# Designing a minibinder for a bacterial PhnB-like domain-containing protein

Target sequence: MAQMSTCLWFATEAQEAAEFYCSIFPDSRVRAVDPSPIDTPGPQAGDVLTVEFELDGRLFVALNGGASPEYTDAVSLEIRCDTQKELDHYWDRLLAGGGREVQCGWLIDRYGVRWQVTPHMLYDLARGDDPEAARRAFTAMMSMVKLDVATLEAAARGD

Starting binder sequence: SLREYAYSIAREIQKLIDAEKNPDLKTRFSIALNWYLRLVELGLLSTKKQVNAIADAIFDEIDAN

Backbone model:
Amino acid sequence: MAQMSTCLWFATEAQEAAEFYCSIFPDSRVRAVDPSPIDTPGPQAGDVLTVEFELDGRLFVALNGGASPEYTDAVSLEIRCDTQKELDHYWDRLLAGGGREVQCGWLIDRYGVRWQVTPHMLYDLARGDDPEAARRAFTAMMSMVKLDVATLEAAARGD
Amino acid sequence: SLREYAYSIAREIQKLIDAEKNPDLKTRFSIALNWYLRLVELGLLSTKKQVNAIADAIFDEIDAN
């Protein structure tokens, strides 16, 4: 049976990055740290080549490939949060150490990886039976960087 | 179909994005369009009222800038 993984490319930071992400996500762990068997343009023989890790039950591989391509907005990782406390946790932790805020729940972490940290309630409003509440909440969201559930709920109510 | 209706709106929004010269606004409107298309493709917007609600929020943002 085939198993999918997400491979993240780094210049040299693969192990640091895996440990960084595992410190943020519950039910996460580094599974394996594999040395390079040969000298490469990135790691020398014996240095870390790949790190296998799990985030929230999903398989990831961090790869040391030397100079890496720039990450783009075309691929991102979305975290759908139930509470402001969860949203704050992921937002603040993913931005640590040189991340950048973007817009509408988007951020770029210190390695250039794109993330979206979003509240489930926006999806609930979109599918709900009150299109005017959805319009107000979505309008409020478009002027935010970090999404704030209380502000979105107040907008939905017409406050 | 509702999908065809929703995509006709997306094409109009894309024309406005393509014409926008301010790169920060281009990004903002592109992210807004991404949210709209995500909701359409997930099947979360099942009526014209729901589609219009999200689309009008985007037009409101464009008009304000």
């Amino acid at each position: 049976m085939a198993q999918m993984s997400t491979c993240l490319w780094f210049a040299t930071e693969a192990q640091e990055a895996a440990e960084f992400y595992c410190s943020i996500f519950p039910d996460s762990r580094v599974r394996a740290v594999d040395p390079s068997p040969i000298d490469t343009p990135g790691p020398q023989a014996g240095d870390v080549l790949t790190v296998e890790f799990e985030l929230d039950g999903r398989l990831f591989v961090a790869l040391n490939g030397g100079a890496s391509p720039e990450y783009t907005d075309a691929v991102s990782l979305e975290i759908r949060c139930d509470t402001q406390k969860e949203l704050d946790h992921y937002w603040d932790r993913l931005l640590a150490g040189g991340g950048r805020e973007v817009q509408c729940g988007w951020l770029i972490d210190r390695y250039g990886v794109r993330w979206q940290v979003t509240p489930h309630m926006l999806y609930d409003l979109a599918r709900g039976d009150d299109p005017e509440a959805a319009r107000r909440a979505f309008t409020a969201m478009m002027s935010m960087v970090k999404l704030d559930v209380a502000t979105l709920e107040a907008a939905a109510r017409g406050d | 179909s509702l999908r065809e209706y929703a995509y006709s709106i997306a094409r109009e929004i894309q024309k406005l994005i393509d014409a926008e010269k301010n790169p920060d606004l281009k990004t903002r409107f592109s992210i807004a369009l991404n949210w709209y298309l995500r909701l359409v493709e997930l099947g979360l917007l099942s009526t014209k009222k729901q589609v219009n609600a999200i689309a009008d929020a985007i037009f409101d943002e464009i008009d304000a800038n």

All structures here are computed, and the effect of each substitution is inferred from a prediction rather than measured.

## Mutant 1: R28->I, I54->S

What happens when binder helix 2 loses an arginine and helix 3 an isoleucine?

Result: Predicted affinity is far lower, and no reliable complex emerges. Binder R28 only grazes target Q103 and M142, whereas I54 rests against target F138. A small, polar serine would cover that ring poorly, although either substitution could be responsible.

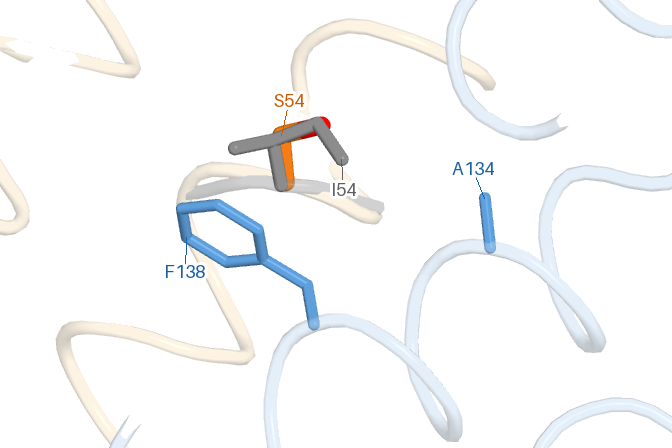
I54->S overlaid on the parent's pose near target A134 and F138, with the old side chain gray, the new one orange and target residues blue. The close-ups each come from a single predicted structure, whose polar contacts are dashed; the description keeps to bonds found in a majority of the models.

## Mutant 2: S8->D, L37->K, L44->P

How does the binder fare with new charges in helices 1 and 2 and a loop proline?

Result: The mutant is predicted to bind more weakly, and its placement is uncertain. Of the replaced residues, only L44 steadily touches the target, at Y123 and R127. Proline could shorten that reach and distort the loop, but the charges may also contribute.

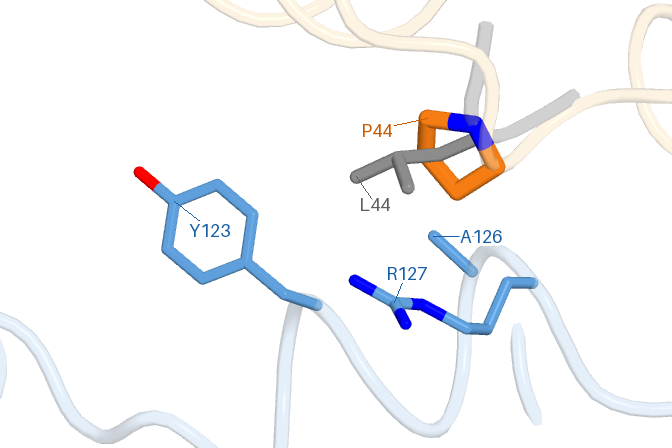
L44->P overlaid on the parent's pose near target Y123, A126 and R127.

## Mutant 3: L44->P, L45->E

What if both leucines in this binder loop change?

Result: The pair is predicted to diminish binding, leaving no dependable pose. Besides L44's contacts, the parent has L45 against target A126, whose methyl group offers nothing to offset a glutamate's charge. Neither substitution is tested alone.

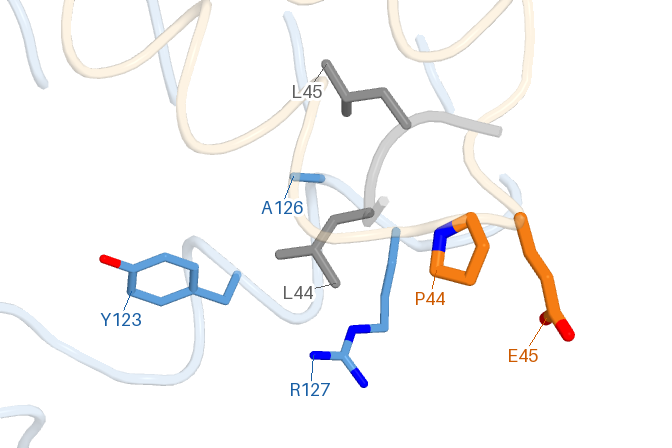
L44->P and L45->E overlaid on the parent's pose near target Y123, A126 and R127.

## Mutant 4: W35->L

Can leucine stand in for the tryptophan in binder helix 2?

Result: This substitution is predicted to diminish binding sharply, with no trustworthy pose. W35 nestles among target T118, L122, Y123, F138 and M141. Leucine is also hydrophobic, but probably too small to fill the space that the broad indole ring occupies.

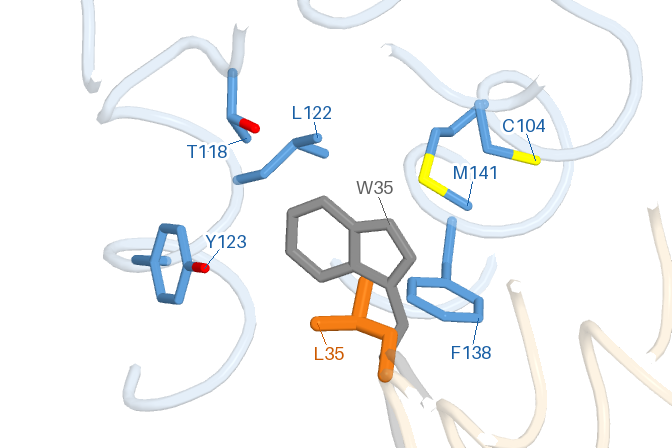
W35->L with target C104, T118, L122, Y123, F138 and M141.

## Mutant 5: L45->V

What does valine do in the binder's loop?

Result: Predicted affinity is lower, and the docking becomes uncertain. Valine is shorter than leucine and branches nearer the backbone, so it may fall short of target A126 or alter the loop's shape.

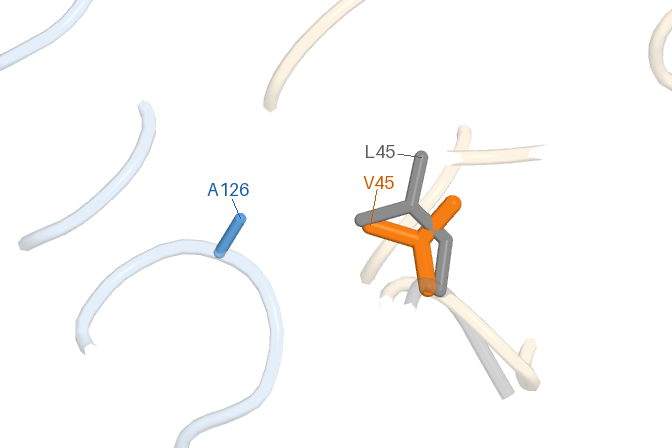
L45->V with target A126.

## Mutant 6: A32->N, L42->D, L45->Y

What follows from more polar side chains in binder helix 2 and the loop?

Result: Binding is predicted to weaken, and no clear pose remains. In the parent, A32 meets target M142, L42 brushes target R80 and Y123, and L45 meets target A126. Added polarity or bulk could spoil these contacts, but the individual effects cannot be separated.

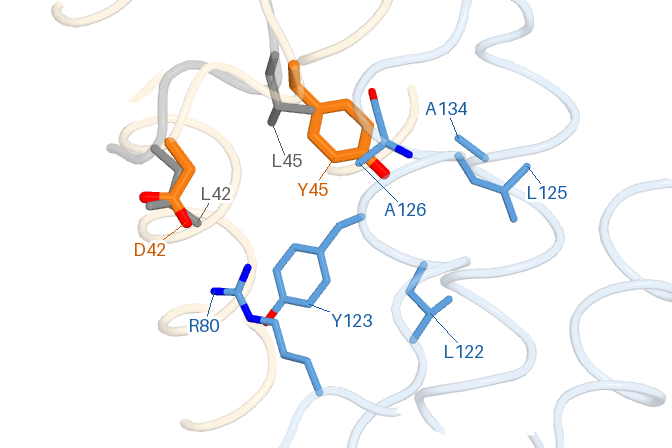
L45->Y and L42->D overlaid on the parent's pose near target R80, Y123 and A126.

## Mutant 7: Q50->K, D56->N, E61->S

What happens when binder helix 3 gains a lysine and loses two acids?

Result: The combination is predicted to boost binding, and it becomes the parent. K50 keeps glutamine's hydrogen bonds to the backbone of target R127 and G128. N56 still touches target R135, without the salt bridge; S61 still touches target M142; and binder I54 adds contact with target A134. Lysine's charge may suit the backbone carbonyls at a helix end, but no substitution can be credited alone.

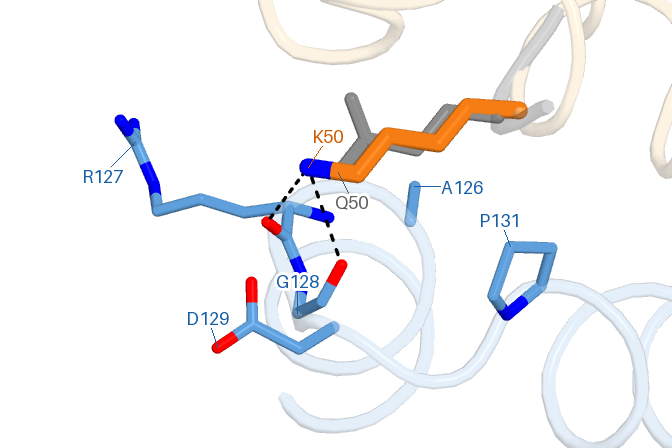
Q50->K with target R127, G128 and D129.

## Mutant 8: L45->R

How does arginine fare in the binder's loop?

Result: Predicted affinity falls steeply, and the binder has no well-defined position. A long, charged side chain replaces the leucine against target A126. Together with the valine mutant, this suggests that both leucine's shape and its nonpolar character matter.

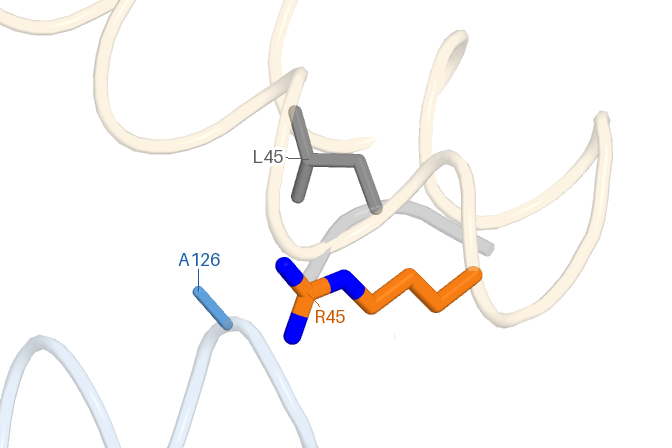
L45->R overlaid on the parent's pose near target A126.

## Mutant 9: N34->G, L44->I, N56->D

What comes of a glycine in binder helix 2, a loop isoleucine and a restored aspartate in helix 3?

Result: Predicted affinity is essentially unchanged, and the parent stays. G34 loses a faint contact with target W106, I44 trades target Y123 for A126 while keeping R127, and D56 regains the salt bridge to target R135. Binder R28 and L42 also lose packing against target Q103 and Y123, respectively. The effects may be small or may cancel.

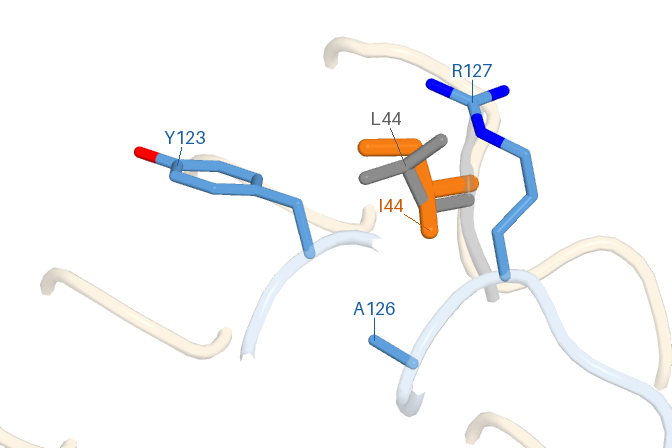
L44->I with target Y123, A126 and R127.

## Mutant 10: K50->P, I54->M

What do proline and methionine do in binder helix 3?

Result: The mutant is predicted to bind much more weakly, with no credible pose. Proline cannot replace K50's hydrogen bonds to the target backbone and may disturb the helix. Flexible methionine might also fit target A134 and F138 less snugly than I54.

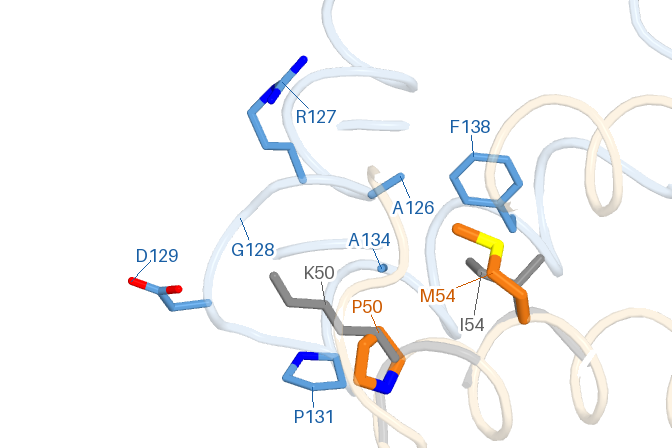
K50->P and I54->M overlaid on the parent's pose near target R127, G128, A134 and F138.

## Mutant 11: S61->A

Does the hydroxyl near the end of binder helix 3 matter?

Result: Predicted binding is about the same, so serine is retained. Both side chains touch target M142, suggesting that this contact needs no hydroxyl.

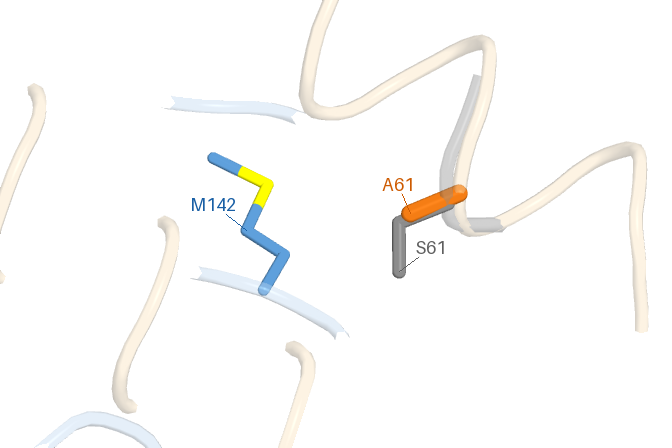
S61->A with target M142.

## Mutant 12: Y36->L

What happens when leucine replaces a tyrosine in binder helix 2?

Result: Predicted affinity is far higher, and this mutant becomes the parent. Neither residue steadily touches the target, and packing is even lost between binder R28 and target Q103, and between binder I54 and target A134. The contacts do not explain the gain. Leucine may settle the binder's own fold better.

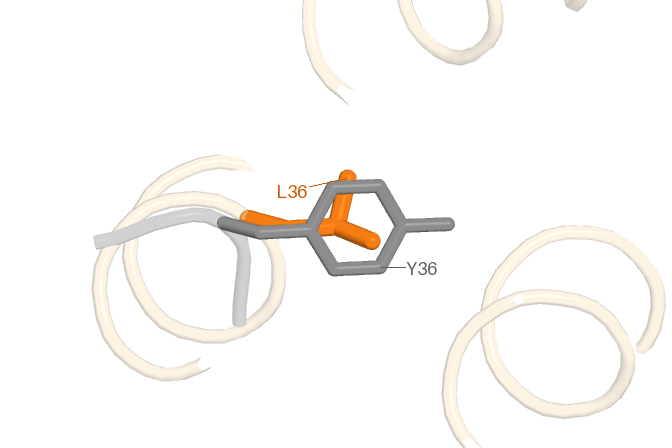
Y36->L, with no target residue close enough to be drawn.

## Mutant 13: R28->L, K50->R

What if binder helix 2 gives up an arginine while helix 3 gains one?

Result: Together they are predicted to diminish binding. L28 packs against target Q103 and M142 and hydrogen-bonds to Q103 through its backbone, but loses arginine's bond to the M142 backbone. R50 keeps the bonds to target R127 and G128, yet lacks the salt bridge to target D129 that K50 makes in this parent. Binder I58 also leaves M142. Lost polar contacts may outweigh the new packing.

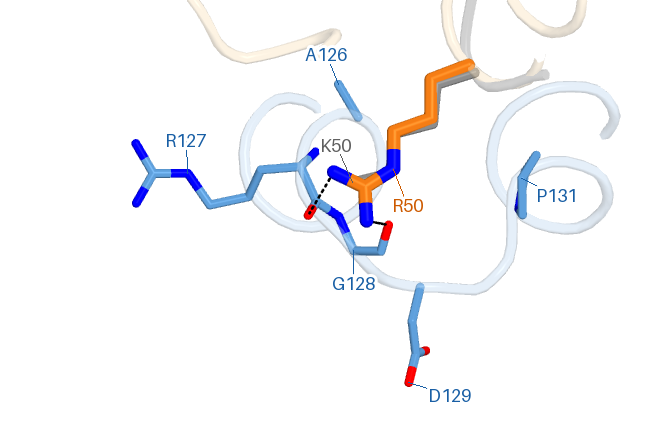
K50->R with target R127, G128 and D129.

## Mutant 14: L42->M, I54->W, A57->K

How does the binder respond to methionine in helix 2 and larger side chains in helix 3?

Result: Predicted binding is much weaker, and no convincing complex forms. In the parent, L42 touches target Y123, I54 meets target F138, and A57 lies against target R135, F138 and T139. Tryptophan and lysine could crowd this surface, with lysine also repelling R135, though neither is tested alone.

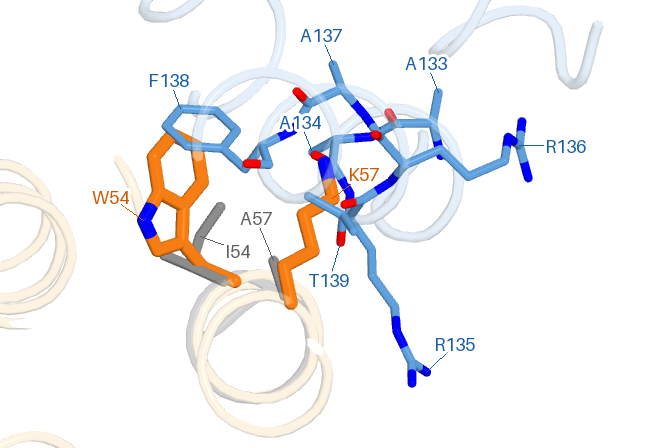
I54->W and A57->K overlaid on the parent's pose near target R135, F138 and T139.

## Mutant 15: L42->Y, K48->P, I58->V

What follows from tyrosine in binder helix 2, with proline and valine in helix 3?

Result: This mutant is predicted to bind far more weakly. Y42 and V58 keep their contacts with target Y123 and M142, respectively, and position 48 still has no steady partner. Binder R28 gains packing on target Q103 but loses its hydrogen bond to the M142 backbone, while binder D24 loses its backbone bond to Q103. These shifts only partly explain so large a drop.

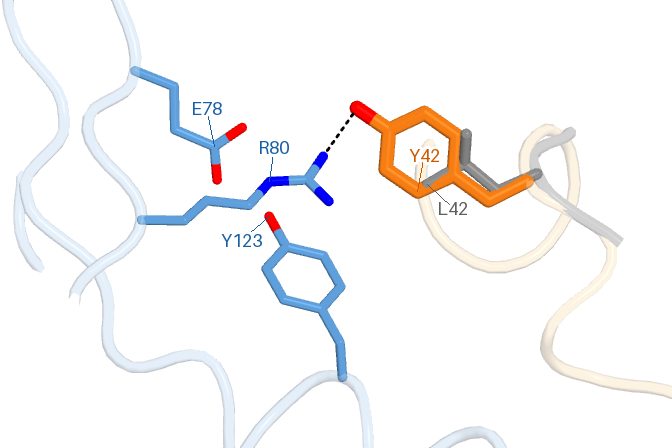
L42->Y with target E78, R80 and Y123.

## Mutant 16: K50->R

On its own, is arginine equivalent to lysine in binder helix 3?

Result: Predicted affinity is lower. R50 keeps the salt bridge to target D129 and the hydrogen bond to the G128 backbone, but loses the bond to the R127 backbone. With charge preserved, lysine's compact tip seems the better fit. This substitution could also account for the decline in mutant 13.

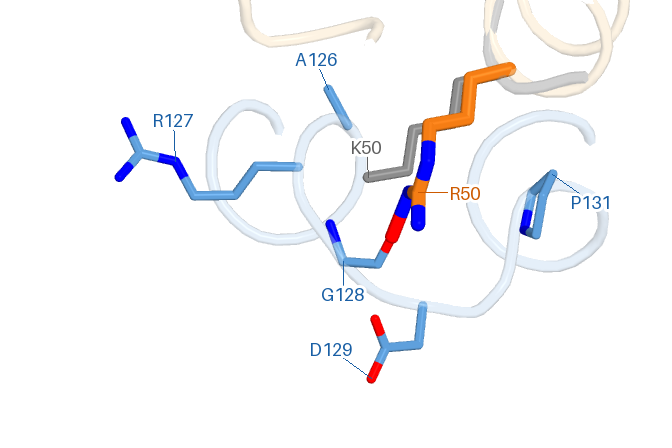
K50->R with target A126, R127, G128, D129 and P131.

## Mutant 17: K49->R, K50->L, I54->D

What happens when charges are rearranged along binder helix 3?

Result: The set is predicted to diminish binding greatly, leaving the pose unresolved. K49 only skims target P131, so it seems the least likely cause. Leucine cannot make K50's polar contacts with target R127, G128 and D129, and D54 would put a charge against target F138.

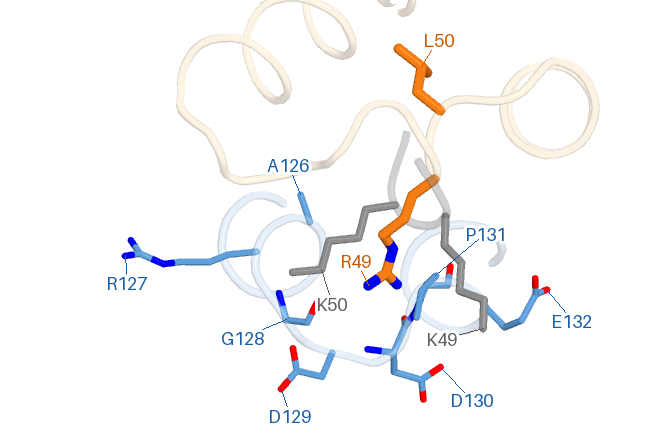
K50->L and K49->R overlaid on the parent's pose near target R127, G128, D129 and P131.

## Mutant 18: A32->G, L44->I

What does glycine in binder helix 2 do alongside a loop isoleucine?

Result: The mutant is predicted to bind more tightly and becomes the parent. I44 adds target A126 while keeping Y123 and R127. G32 hardly reaches target M142, but binder R28 now packs there, and binder A53 gains target R135. Binder L42 and I58 lose Y123 and M142, respectively. The loop may sit more snugly, but L44->I also appears in the neutral mutant 9, so it cannot take sole credit.

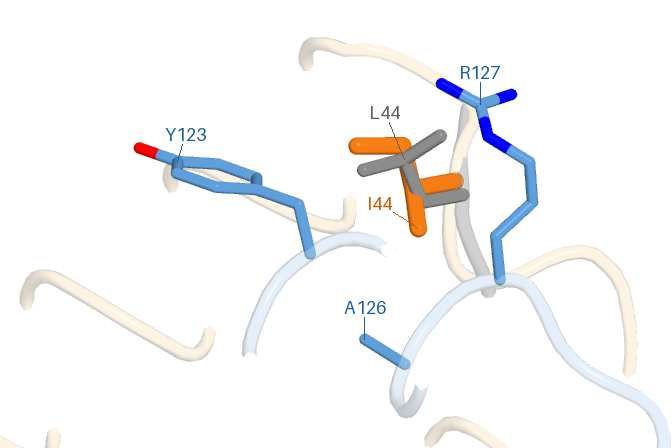
L44->I with target Y123, A126 and R127.

## Mutant 19: A57->D

How does aspartate fare in place of this alanine in binder helix 3?

Result: Predicted affinity is far lower, and the parent stays. D57 touches target F138 and T139 but loses R135 instead of forming a salt bridge with it. Binder L45 loses target A126, A53 loses R135, and D60 loses its hydrogen bond to T139. A larger, charged group in this tight spot probably displaces the binder.

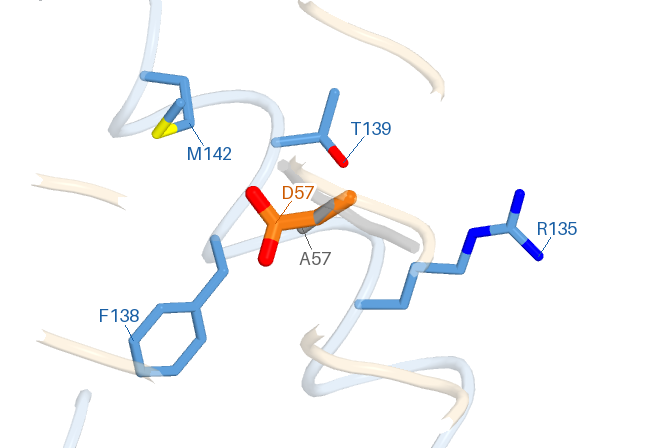
A57->D with target R135, F138, T139 and M142.

## The final design

The best design is mutant 18, which carries A32->G, Y36->L, L44->I, Q50->K, D56->N and E61->S. It is predicted to bind far more tightly than the starting binder, with a confidently modelled interface.

Final binder sequence: SLREYAYSIAREIQKLIDAEKNPDLKTRFSIGLNWLLRLVELGILSTKKKVNAIANAIFDSIDAN

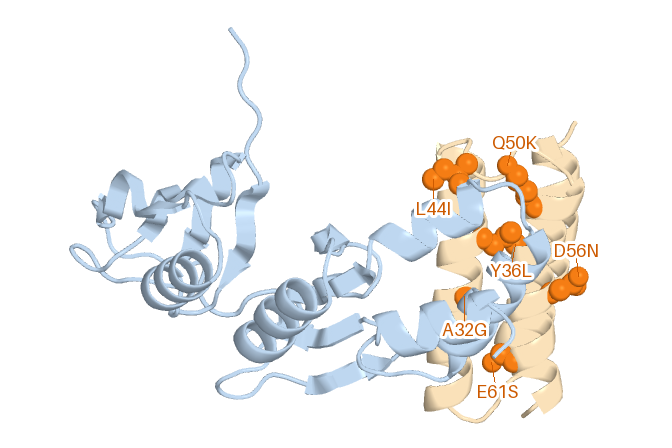
The final complex, with the target pale blue, the binder pale orange and side chains that differ from the start shown as orange spheres.

## What this target wants from a binder

The predictions favor a hydrophobic center, with a large aromatic at binder position 35 among target T118, L122, Y123, F138 and M141. Binder I31 and L39 flank it, and I54 covers F138. In the binder's loop, they favor leucine at 45 against target A126 and accept leucine or isoleucine at 44. Binder position 57 appears to need a small, uncharged side chain, while 61 accepts serine or alanine. Leucine is strongly preferred to tyrosine at 36, despite making no steady target contact.

Around this center, the predictions favor lysine over arginine at binder position 50, facing the backbone of target R127 and G128. The final model also pairs binder R28 with target Q103 and M142, R38 with target E78, Q116 and Y123, and D60 with target R135 and T139, although none of these is tested alone.

The predictions argue against shrinking binder W35, shortening or charging L45, and placing an acid at 57. More tentatively, because the evidence comes from combined substitutions, they disfavor polar or bulkier residues at 54 and proline at 44, 48 or 50.